# Side-chain requirements of an antibody Fv against a bacterial hydrogenase expression/formation protein

## The starting design and its site

The starting design was an antibody Fv, modelled against a bacterial hydrogenase expression/formation protein at a site where loops, a strand and helices meet. All structures and binding outcomes described here came from computation, and none from measurement.

Target sequence: MFPELVQQLITTHHYPLLGESDVSEFINKHPYSVLFFCNDAKLFPETLDVAVILPELMSAFNGRIVPAIISRDDDMKVQRNYGFTTWPSLVFFKEGGYLGTISKVRDWDEYLDEIQTLIMSKPTTPPIKIALSQN

Starting design: VH: EVQLVQSGAEVKKPGSSVKVSCKASGYTFTSDFIHWVRQAPGQGLEWIGEIQFESGIINYNQKFKDRATLTVDKSTSTAYMELSSLRSEDTAVYYCARHDPYISFYPVLDIWGQGTLVTVSS VL: DIQMTQSPSSVSASVGDRVTITCKASQGIGIFRAWYQQKPGKSPKLLIYAGDNLASGVPSRFSDSGSGTDFTLTISSLQPEDFATYFCQQTNFQPPTFGGGTKVEIK

The predicted pose of the binder on its target:
């Protein structure tokens, strides 16, 4: 189901694999968290780049941001809540509240700057959910 | 009430090791980090490292990386700091301290243990 | 490592005095700083963090002001329980580092 590089996040790094019903508990359980949305790596090959760098990003923030992987089956269901249309995506949370989304791939310095900016932000409402997709 | 209670004072010879314990009471460890900070007599504070209780993620001050070992025992809510190859310069009070990420993402130490005096003399 | 230069190393003051303690970081640390109070034979106690957030139970006579490189702890009206040593800390960069301390003494 997942490519080997993504699967290693679960098996080697022990990142939780979350379905739709698990997300609320996870993001409220941790002061800071990030959800990794992979989609199909054949369609979104940058997913593999993010999978490689994600453990290093977590280490750069001293383990204070808790990562999890969104299941392939529930990716689209959960994605609708946060209004992004591009994969891969990293969605950041503070105390269960949405901070923001980083889609595709960044240079290392850009990741550090953008993530630090998100961490310092107040939780906000995600981008407007698209009512057309709900119909 | 949240408390950190440390093990008692120790007298050690140069070249030996010391292991200081830090037991948390009054709360269940989750996302908290336990930091270790030392203070030599009449001196300021020096950070040794941190360990996240739930995950076991460790960050060391590079100065201590080769000699310090941080561990946790979740079943007893106890953190440990071991310092090896002791020298007279390691004589200090060693503190454990809590960093609660819900208070601050960055390491702000809101609860401190009572300190453990380690004396290294020949 | 970020150097934290704290001044003065000591100050003699009377109850009711306004006391200021200055800390200088070797590079910008933003608001990511803290202040601690330590009485003889006791462990440090958190006073202020992330600019002007007072820790639980800390009286409003304690305040922080300044820039990301030069900042000050102020005690607006010194009380008998405030005679102690004070340390600044930067929290922005690994490893966290502390100032050398300022001892506030009676007279």
């Amino acid at each position: 189901m997942f490519p080997e590089l993504v699967q290693q996040l679960i098996t080697t790094h022990h990142y939780p694999l979350l379905g739709e019903s698990d997300v609320s508990e996870f993001i409220n359980k941790h002061p800071y968290s990030v959800l990794f949305f992979c989609n199909d790596a054949k369609l979104f090959p940058e997913t593999l780049d993010v999978a490689v760098i994600l453990p290093e990003l977590m280490s750069a923030f001293n383990g204070r941001i808790v990562p999890a992987i969104i299941s392939r089956d529930d990716d689209m269901k959960v994605q609708r809540n946060y209004g992004f249309t591009t994969w891969p995506s990293l969605v950041f949370f503070k105390e269960g509240g949405y901070l923001g989304t980083i889609s595709k791939v960044r240079d290392w310095d850009e990741y550090l700057d953008e993530i630090q900016t998100l961490i310092m932000s107040k939780p906000t409402t995600p981008p407007i959910k698209i009512a057309l997709s709900q119909n | 009430e949240v408390q950190l209670v440390q093990s008692g004072a120790e007298v050690k010879k140069p070249g030996s090791s010391v292991k200081v314990s830090c037991k948390a009471s009054g709360y269940t460890f989750t996302s908290d980090f336990i930091h270790w900070v030392r203070q030599a007599p009449g001196q300021g504070l020096e950070w040794i490292g941190e360990i996240q209780f739930e995950s076991g993620i460790i960050n060391y001050n590079q100065k201590f990386k080769d000699r310090a070992t941080l561990t946790v025992d979740k079943s007893t809510s106890t953190a440990y700091m071991e310092l090896s190859s002791l020298r007279s310069e390691d004589t200090a009070v060693y503190y454990c301290a809590r960093h609660d990420p819900y208070i601050s993402f960055y390491p702000v130490l809101d609860i401190w243990g009572q300190g453990t005096l380690v004396t290294v003399s020949s | 490592d970020i150097q934290m230069t704290q001044s003065p190393s000591s100050v003699s003051a009377s109850v009711g005095d306004r006391v200021t303690i200055t800390c200088k970081a070797s590079q910008g640390i933003g608001i990511f700083r803290a202040w601690y109070q330590q009485k003889p034979g006791k462990s440090p106690k958190l006073l202020i963090y992330a600019g002007d957030n007072l820790a639980s139970g800390v009286p409003s006579r304690f305040s922080d002001s300044g820039s990301g490189t030069d900042f000050t702890l102020t005690i607006s009206s010194l009380q008998p329980e405030d005679f102690a040593t004070y340390f600044c800390q930067q929290t922005n960069f690994q490893p966290p580092t502390f100032g050398g301390g300022t001892k506030v003494e009676i007279k």

Residues are numbered sequentially along each chain. The heavy chain supplied most of the interface, chiefly through CDR-H3. Its Phe105 sat among target Tyr32, Phe61, Arg64, Ile65 and Ile119, a largely hydrophobic group. Beside it, heavy-chain Tyr106 hydrogen-bonded to target Gln116 and lay against target Met120, which also met light-chain Phe32.

Target Arg64 formed a salt bridge with heavy-chain Glu50 and was flanked by heavy-chain Phe33 and His99. In the same target loop, Asn62 and Gly63 touched heavy-chain Asn59 and Ile57, respectively. Heavy-chain Ser31, Pro101 and Tyr102 gathered around target Pro31, with Tyr102 also reaching target Glu95. Each candidate was made from the best design so far and compared with it.

## Heavy-chain position 105 and the hydrophobic pocket

The first candidate swapped heavy-chain Phe105 to Arg, which was predicted to be severely damaging. The phenyl ring had rested among aromatic and aliphatic side chains, whereas the variant could not be placed reliably on the target. A positive charge was probably ill suited to these nonpolar surroundings, particularly next to target Arg64.

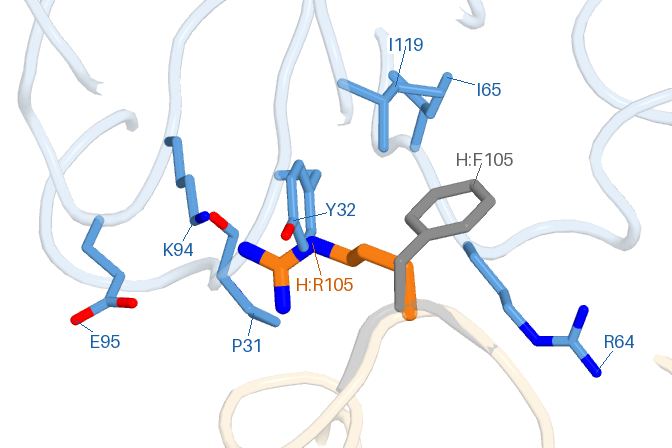
Heavy-chain Phe105 to Arg, laid onto the earlier pose, with the old side chain in gray, the new one in orange, and target residues including Tyr32, Arg64 and Ile119 in blue. In every panel, a dashed line is a polar contact in that particular model; a bond that most other predictions lack is treated as absent in the text.

Changing heavy-chain Phe105 to Leu was also predicted to be highly damaging. No dependable pose remained to show what became of the contacts with target Tyr32, Phe61 and their neighbours. Leucine is hydrophobic but smaller and not flat, which suggested that nonpolar character alone was insufficient.

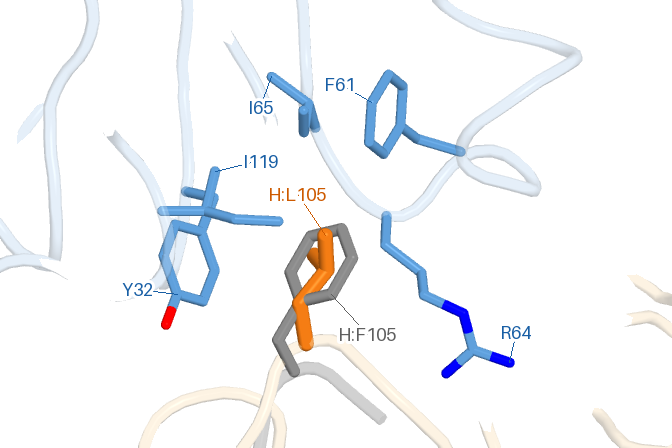
Heavy-chain Phe105 to Leu among target Tyr32, Phe61, Arg64, Ile65 and Ile119.

The next candidate combined heavy-chain Phe105 to Pro with light-chain Phe32 to Tyr, and the prediction was again one of severe damage. The original rings had met the pocket and target Met120, respectively, but the new arrangement was uncertain. Proline removes the aromatic ring and constrains the backbone, making it the likelier cause, although the swaps were not separated. The starting design was retained.

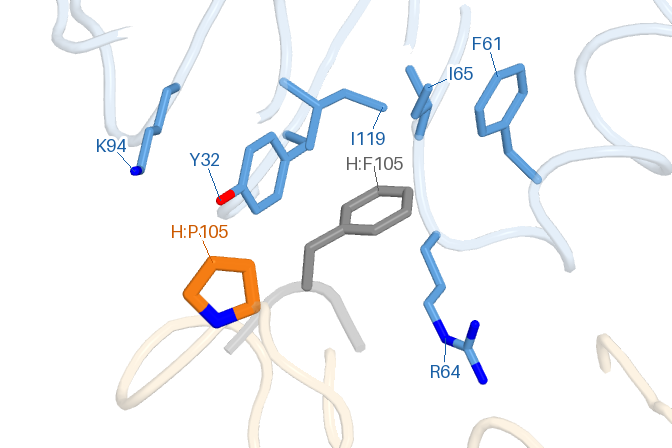
Heavy-chain Phe105 to Pro, superimposed on the earlier pose near target Tyr32, Phe61, Arg64 and Ile119.

## The target helix around Met120

On its own, light-chain Phe32 to Leu was predicted to be strongly advantageous. Leucine kept the contact with target Met120, and light-chain Ile31 now joined it there. Farther away, heavy-chain Pro101 gained a backbone hydrogen bond to target Tyr32, while heavy-chain Asn59 lost its packing against target Asn62. The smaller side chain may have let the Fv settle more comfortably against the flexible methionine. This candidate became the best design so far.

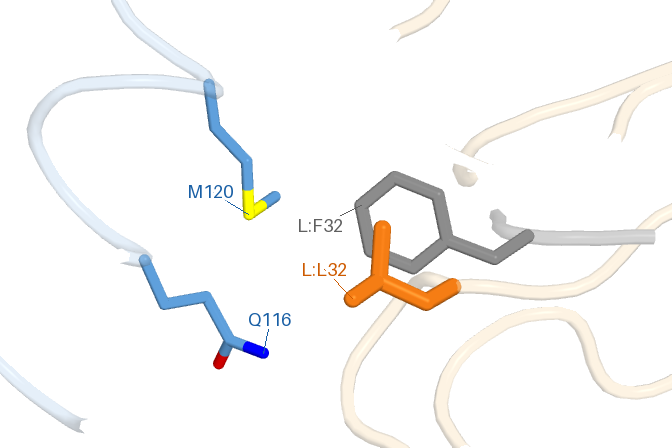
Light-chain Phe32 to Leu beside target Gln116 and Met120.

With light-chain Leu32 carried forward, swapping heavy-chain Tyr106 to Thr was predicted to be very damaging. In this background the tyrosine had hydrogen-bonded to target Gln116 and covered target Ile119 and Met120; the variant had no well-defined placement. Threonine retains a hydroxyl, but was probably too short to span this face of the helix.

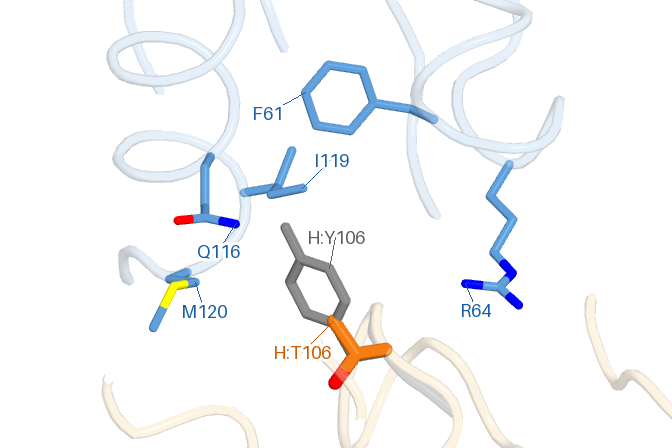
Heavy-chain Tyr106 to Thr, overlaid on the earlier pose with target Gln116, Ile119 and Met120.

## The CDR-H3 contact surface

Severe damage was predicted for heavy-chain Phe105 to Ile. The phenylalanine had filled its pocket and, in the best design so far, also made a backbone hydrogen bond to target Tyr32. With isoleucine, the complex could not be modelled with confidence. A side chain that branches close to the backbone presumably made a poor substitute for a projecting ring.

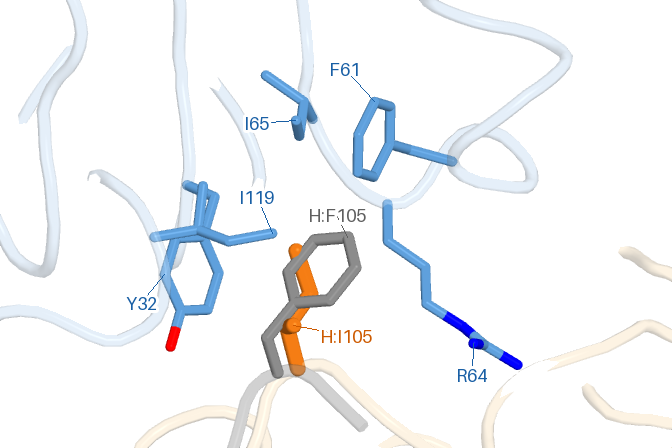
Heavy-chain Phe105 to Ile within the group of target Tyr32, Phe61, Arg64, Ile65 and Ile119.

Heavy-chain Phe105 to Leu was then tried in the presence of light-chain Leu32, and was once more predicted to be highly damaging. The ring's pocket contacts again gave way to an unresolved pose, so the light-chain change did not appear to have relaxed the demands of this position.

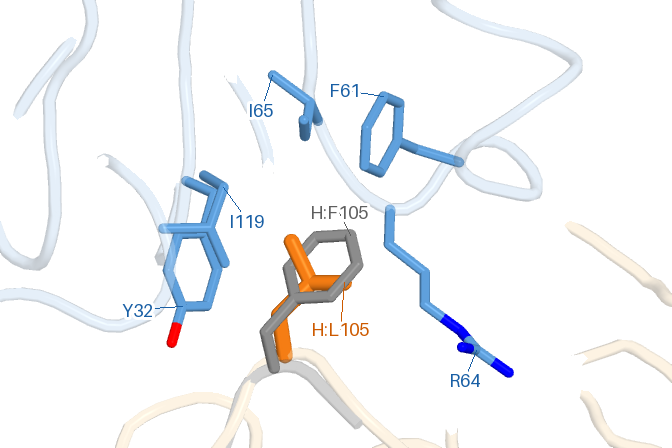
Heavy-chain Phe105 to Leu, shown with target Tyr32, Phe61, Arg64, Ile65 and Ile119.

Pairing heavy-chain Pro101 to Ile with heavy-chain Tyr106 to Thr was predicted to be strongly damaging. Ile101 lay against target Pro31, Tyr32 and Arg64, but lacked the backbone hydrogen bond that proline had made. Thr106 gave up target Gln116, Ile119 and Met120 and only grazed Arg64. New packing of heavy-chain Asn59 on target Asn62, and of heavy-chain Pro107 on target Arg64, did not compensate. Since Thr106 had already fared badly alone, the result said little about isoleucine at position 101.

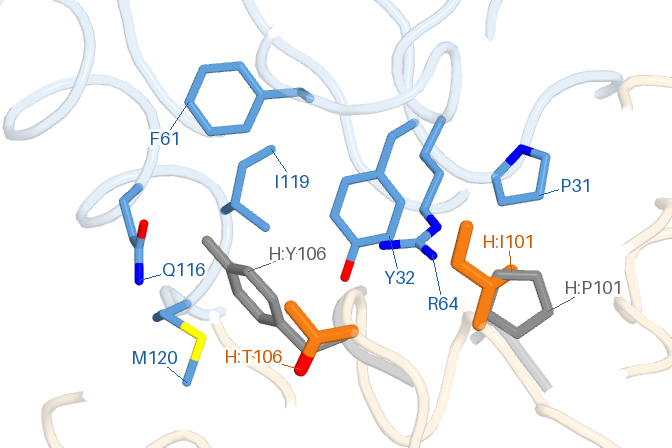
Heavy-chain Pro101 to Ile and Tyr106 to Thr, with target Pro31, Tyr32, Arg64, Gln116 and Met120.

## CDR-H2 and the flanks of the pocket

In CDR-H2, heavy-chain Asn59 to Leu was predicted to be severely damaging. The asparagine had hydrogen-bonded to the backbone of target Asn62, and its replacement left no trustworthy pose. Leucine is similar in size but has no polar side-chain atoms, so the amide's hydrogen bond probably mattered here.

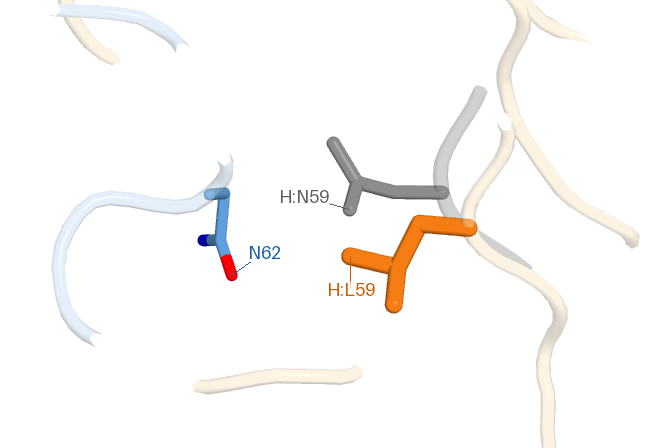
Heavy-chain Asn59 to Leu next to target Asn62.

A candidate carrying heavy-chain Glu54 to Tyr and heavy-chain Tyr106 to Asp was likewise predicted to be very damaging. Glu54 had made no consistent target contact, whereas Tyr106 had engaged the helix, and the variant's position was unclear. A short, charged aspartate facing target Ile119 and Met120 was a plausible cause, though an effect of Tyr54 could not be excluded.

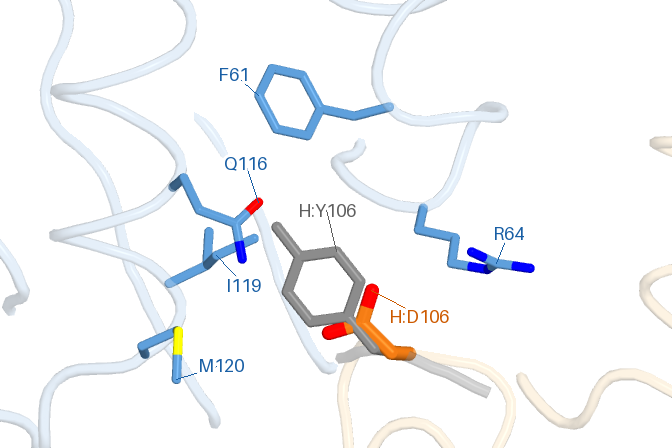
Heavy-chain Tyr106 to Asp near target Gln116, Ile119 and Met120.

The swap of heavy-chain Ser104 to Gly was predicted to be damaging, though less drastically. Both residues only brushed target Tyr32, and heavy-chain Pro107 gained a contact with target Arg64, so the contacts did not explain the decline. Glycine may have made the loop too flexible just ahead of heavy-chain Phe105.

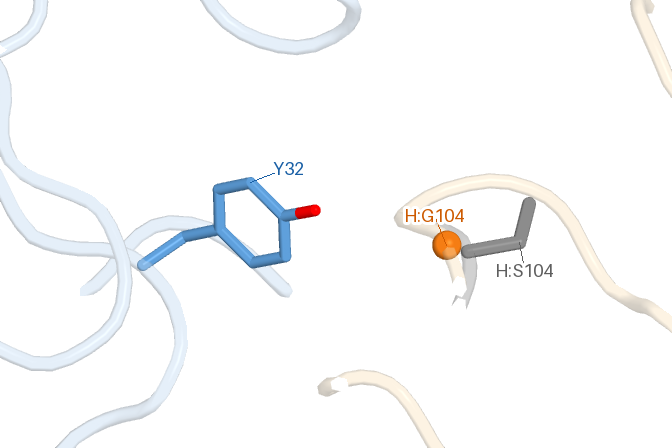
Heavy-chain Ser104 to Gly beside target Tyr32.

Together, heavy-chain Tyr106 to Leu and light-chain Leu32 to Tyr were predicted to be highly damaging. Both original residues had touched target Met120, and no reliable complex emerged without them. Losing the heavy-chain ring, restoring bulk to the light chain, or both could have been responsible. The best design so far still differed from the start only by light-chain Leu32.

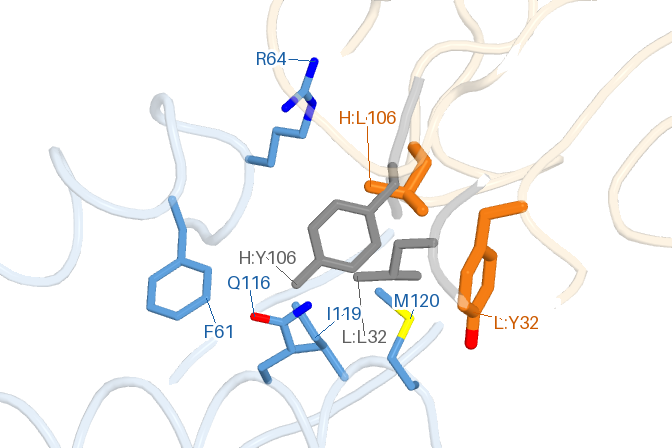
Heavy-chain Tyr106 to Leu and light-chain Leu32 to Tyr around target Gln116, Ile119 and Met120.

## The surroundings of target Arg64

Heavy-chain His99 to Asn, made together with heavy-chain Pro101 to Leu, was predicted to be advantageous. Histidine had by now made only marginal contact with target Arg64, whereas asparagine hydrogen-bonded to it. Leu101 kept the contact with target Pro31 and extended to Arg64, giving up the backbone hydrogen bond to target Tyr32. Elsewhere, heavy-chain Ile57 regained contact with target Gly63, while heavy-chain Tyr106 lost its packing on target Ile119 and Met120.

Arginine offers both a polar tip and an aliphatic stem, so an amide and a leucine may have complemented it well, although neither swap could be credited alone. Both were carried forward.

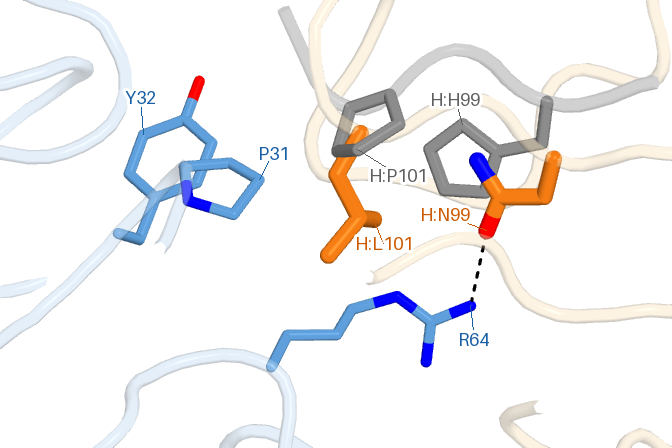
Heavy-chain His99 to Asn and Pro101 to Leu, with target Pro31, Tyr32 and Arg64.

In this new background, heavy-chain Phe105 to Val was predicted to be severely damaging. Valine preserved a backbone hydrogen bond to target Arg64 and still touched target Tyr32, Arg64 and Ile119, but no longer reached Phe61 or Ile65. Renewed contact between heavy-chain Tyr106 and target Ile119 did not offset this. The pattern suggested that the phenyl ring mattered because it filled parts of the pocket that valine left empty.

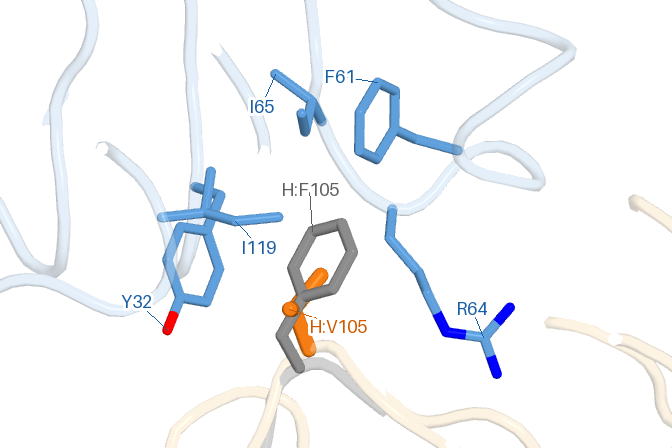
Heavy-chain Phe105 to Val amid target Tyr32, Phe61, Arg64, Ile65 and Ile119.

## Aromatic contacts at the helix and target Pro31

An advantage was predicted for heavy-chain Tyr106 to Trp. The tyrosine had retained only its hydrogen bond to target Gln116, which tryptophan exchanged for packing across Gln116, Ile119 and Met120. Broad coverage of the helix by the larger indole ring therefore seemed more valuable than that bond, in keeping with the poor showing of smaller residues here. This candidate became the best design so far.

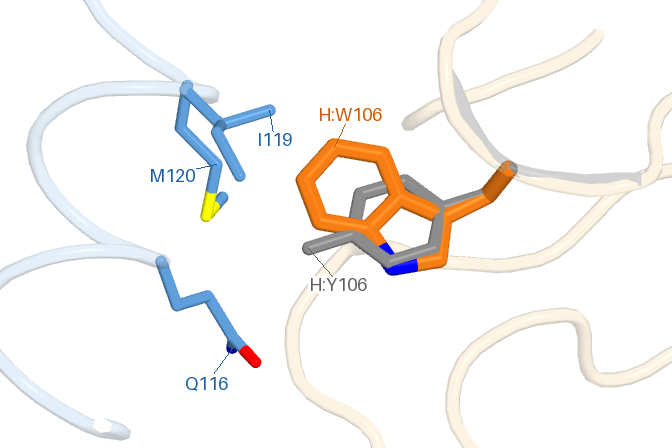
Heavy-chain Tyr106 to Trp against target Gln116, Ile119 and Met120.

Swapping heavy-chain Tyr102 to Phe was predicted to be damaging, and the change was not kept. Either ring lay against target Pro31 and Glu95, so the contacts offered no clear explanation. The hydroxyl may have suited the polar surroundings of the glutamate, although no hydrogen bond was identified.

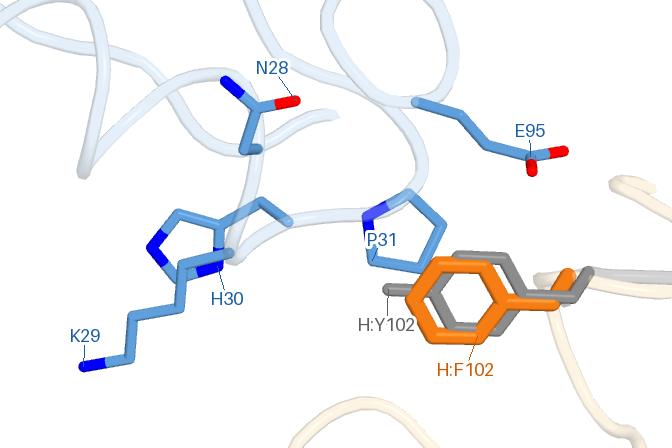
Heavy-chain Tyr102 to Phe near target Asn28, Lys29, His30, Pro31 and Glu95.

## The interface as a whole

The best design overall combined light-chain Phe32 to Leu with heavy-chain His99 to Asn, Pro101 to Leu and Tyr106 to Trp. It was predicted to be far better than the start, and its interface was modelled with confidence.

Final design: VH: EVQLVQSGAEVKKPGSSVKVSCKASGYTFTSDFIHWVRQAPGQGLEWIGEIQFESGIINYNQKFKDRATLTVDKSTSTAYMELSSLRSEDTAVYYCARNDLYISFWPVLDIWGQGTLVTVSS VL: DIQMTQSPSSVSASVGDRVTITCKASQGIGILRAWYQQKPGKSPKLLIYAGDNLASGVPSRFSDSGSGTDFTLTISSLQPEDFATYFCQQTNFQPPTFGGGTKVEIK

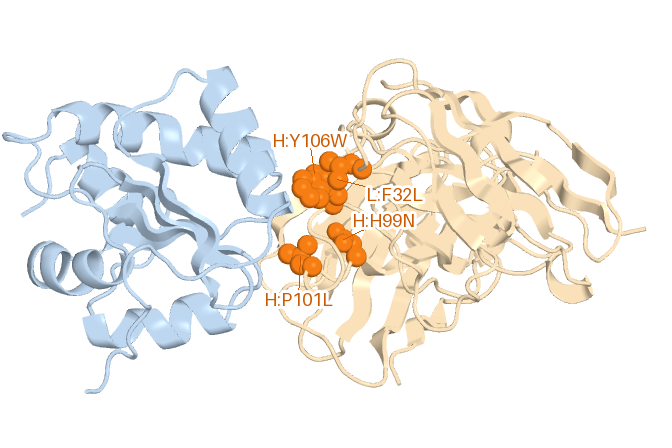
The final complex, with the target in pale blue, the Fv in pale orange and the side chains that differ from the start as orange spheres.

The predictions favoured an interface built on adjacent heavy-chain aromatics: phenylalanine at 105, reaching target Phe61 and Ile65, and tryptophan at 106, covering target Gln116, Ile119 and Met120. At light-chain position 32, beside that methionine, leucine was preferred to phenylalanine. Target Arg64 was best served by mixed chemistry, with heavy-chain Glu50 and Asn99 as polar partners and heavy-chain Phe33 and Leu101 as nonpolar ones, although Asn99 and Leu101 were assessed only together. The predictions also favoured keeping the amide of heavy-chain Asn59 and the hydroxyl of heavy-chain Tyr102. In the heavy chain, they argued against aliphatic or charged residues at 105, short side chains at 106, leucine at 59 and glycine at 104.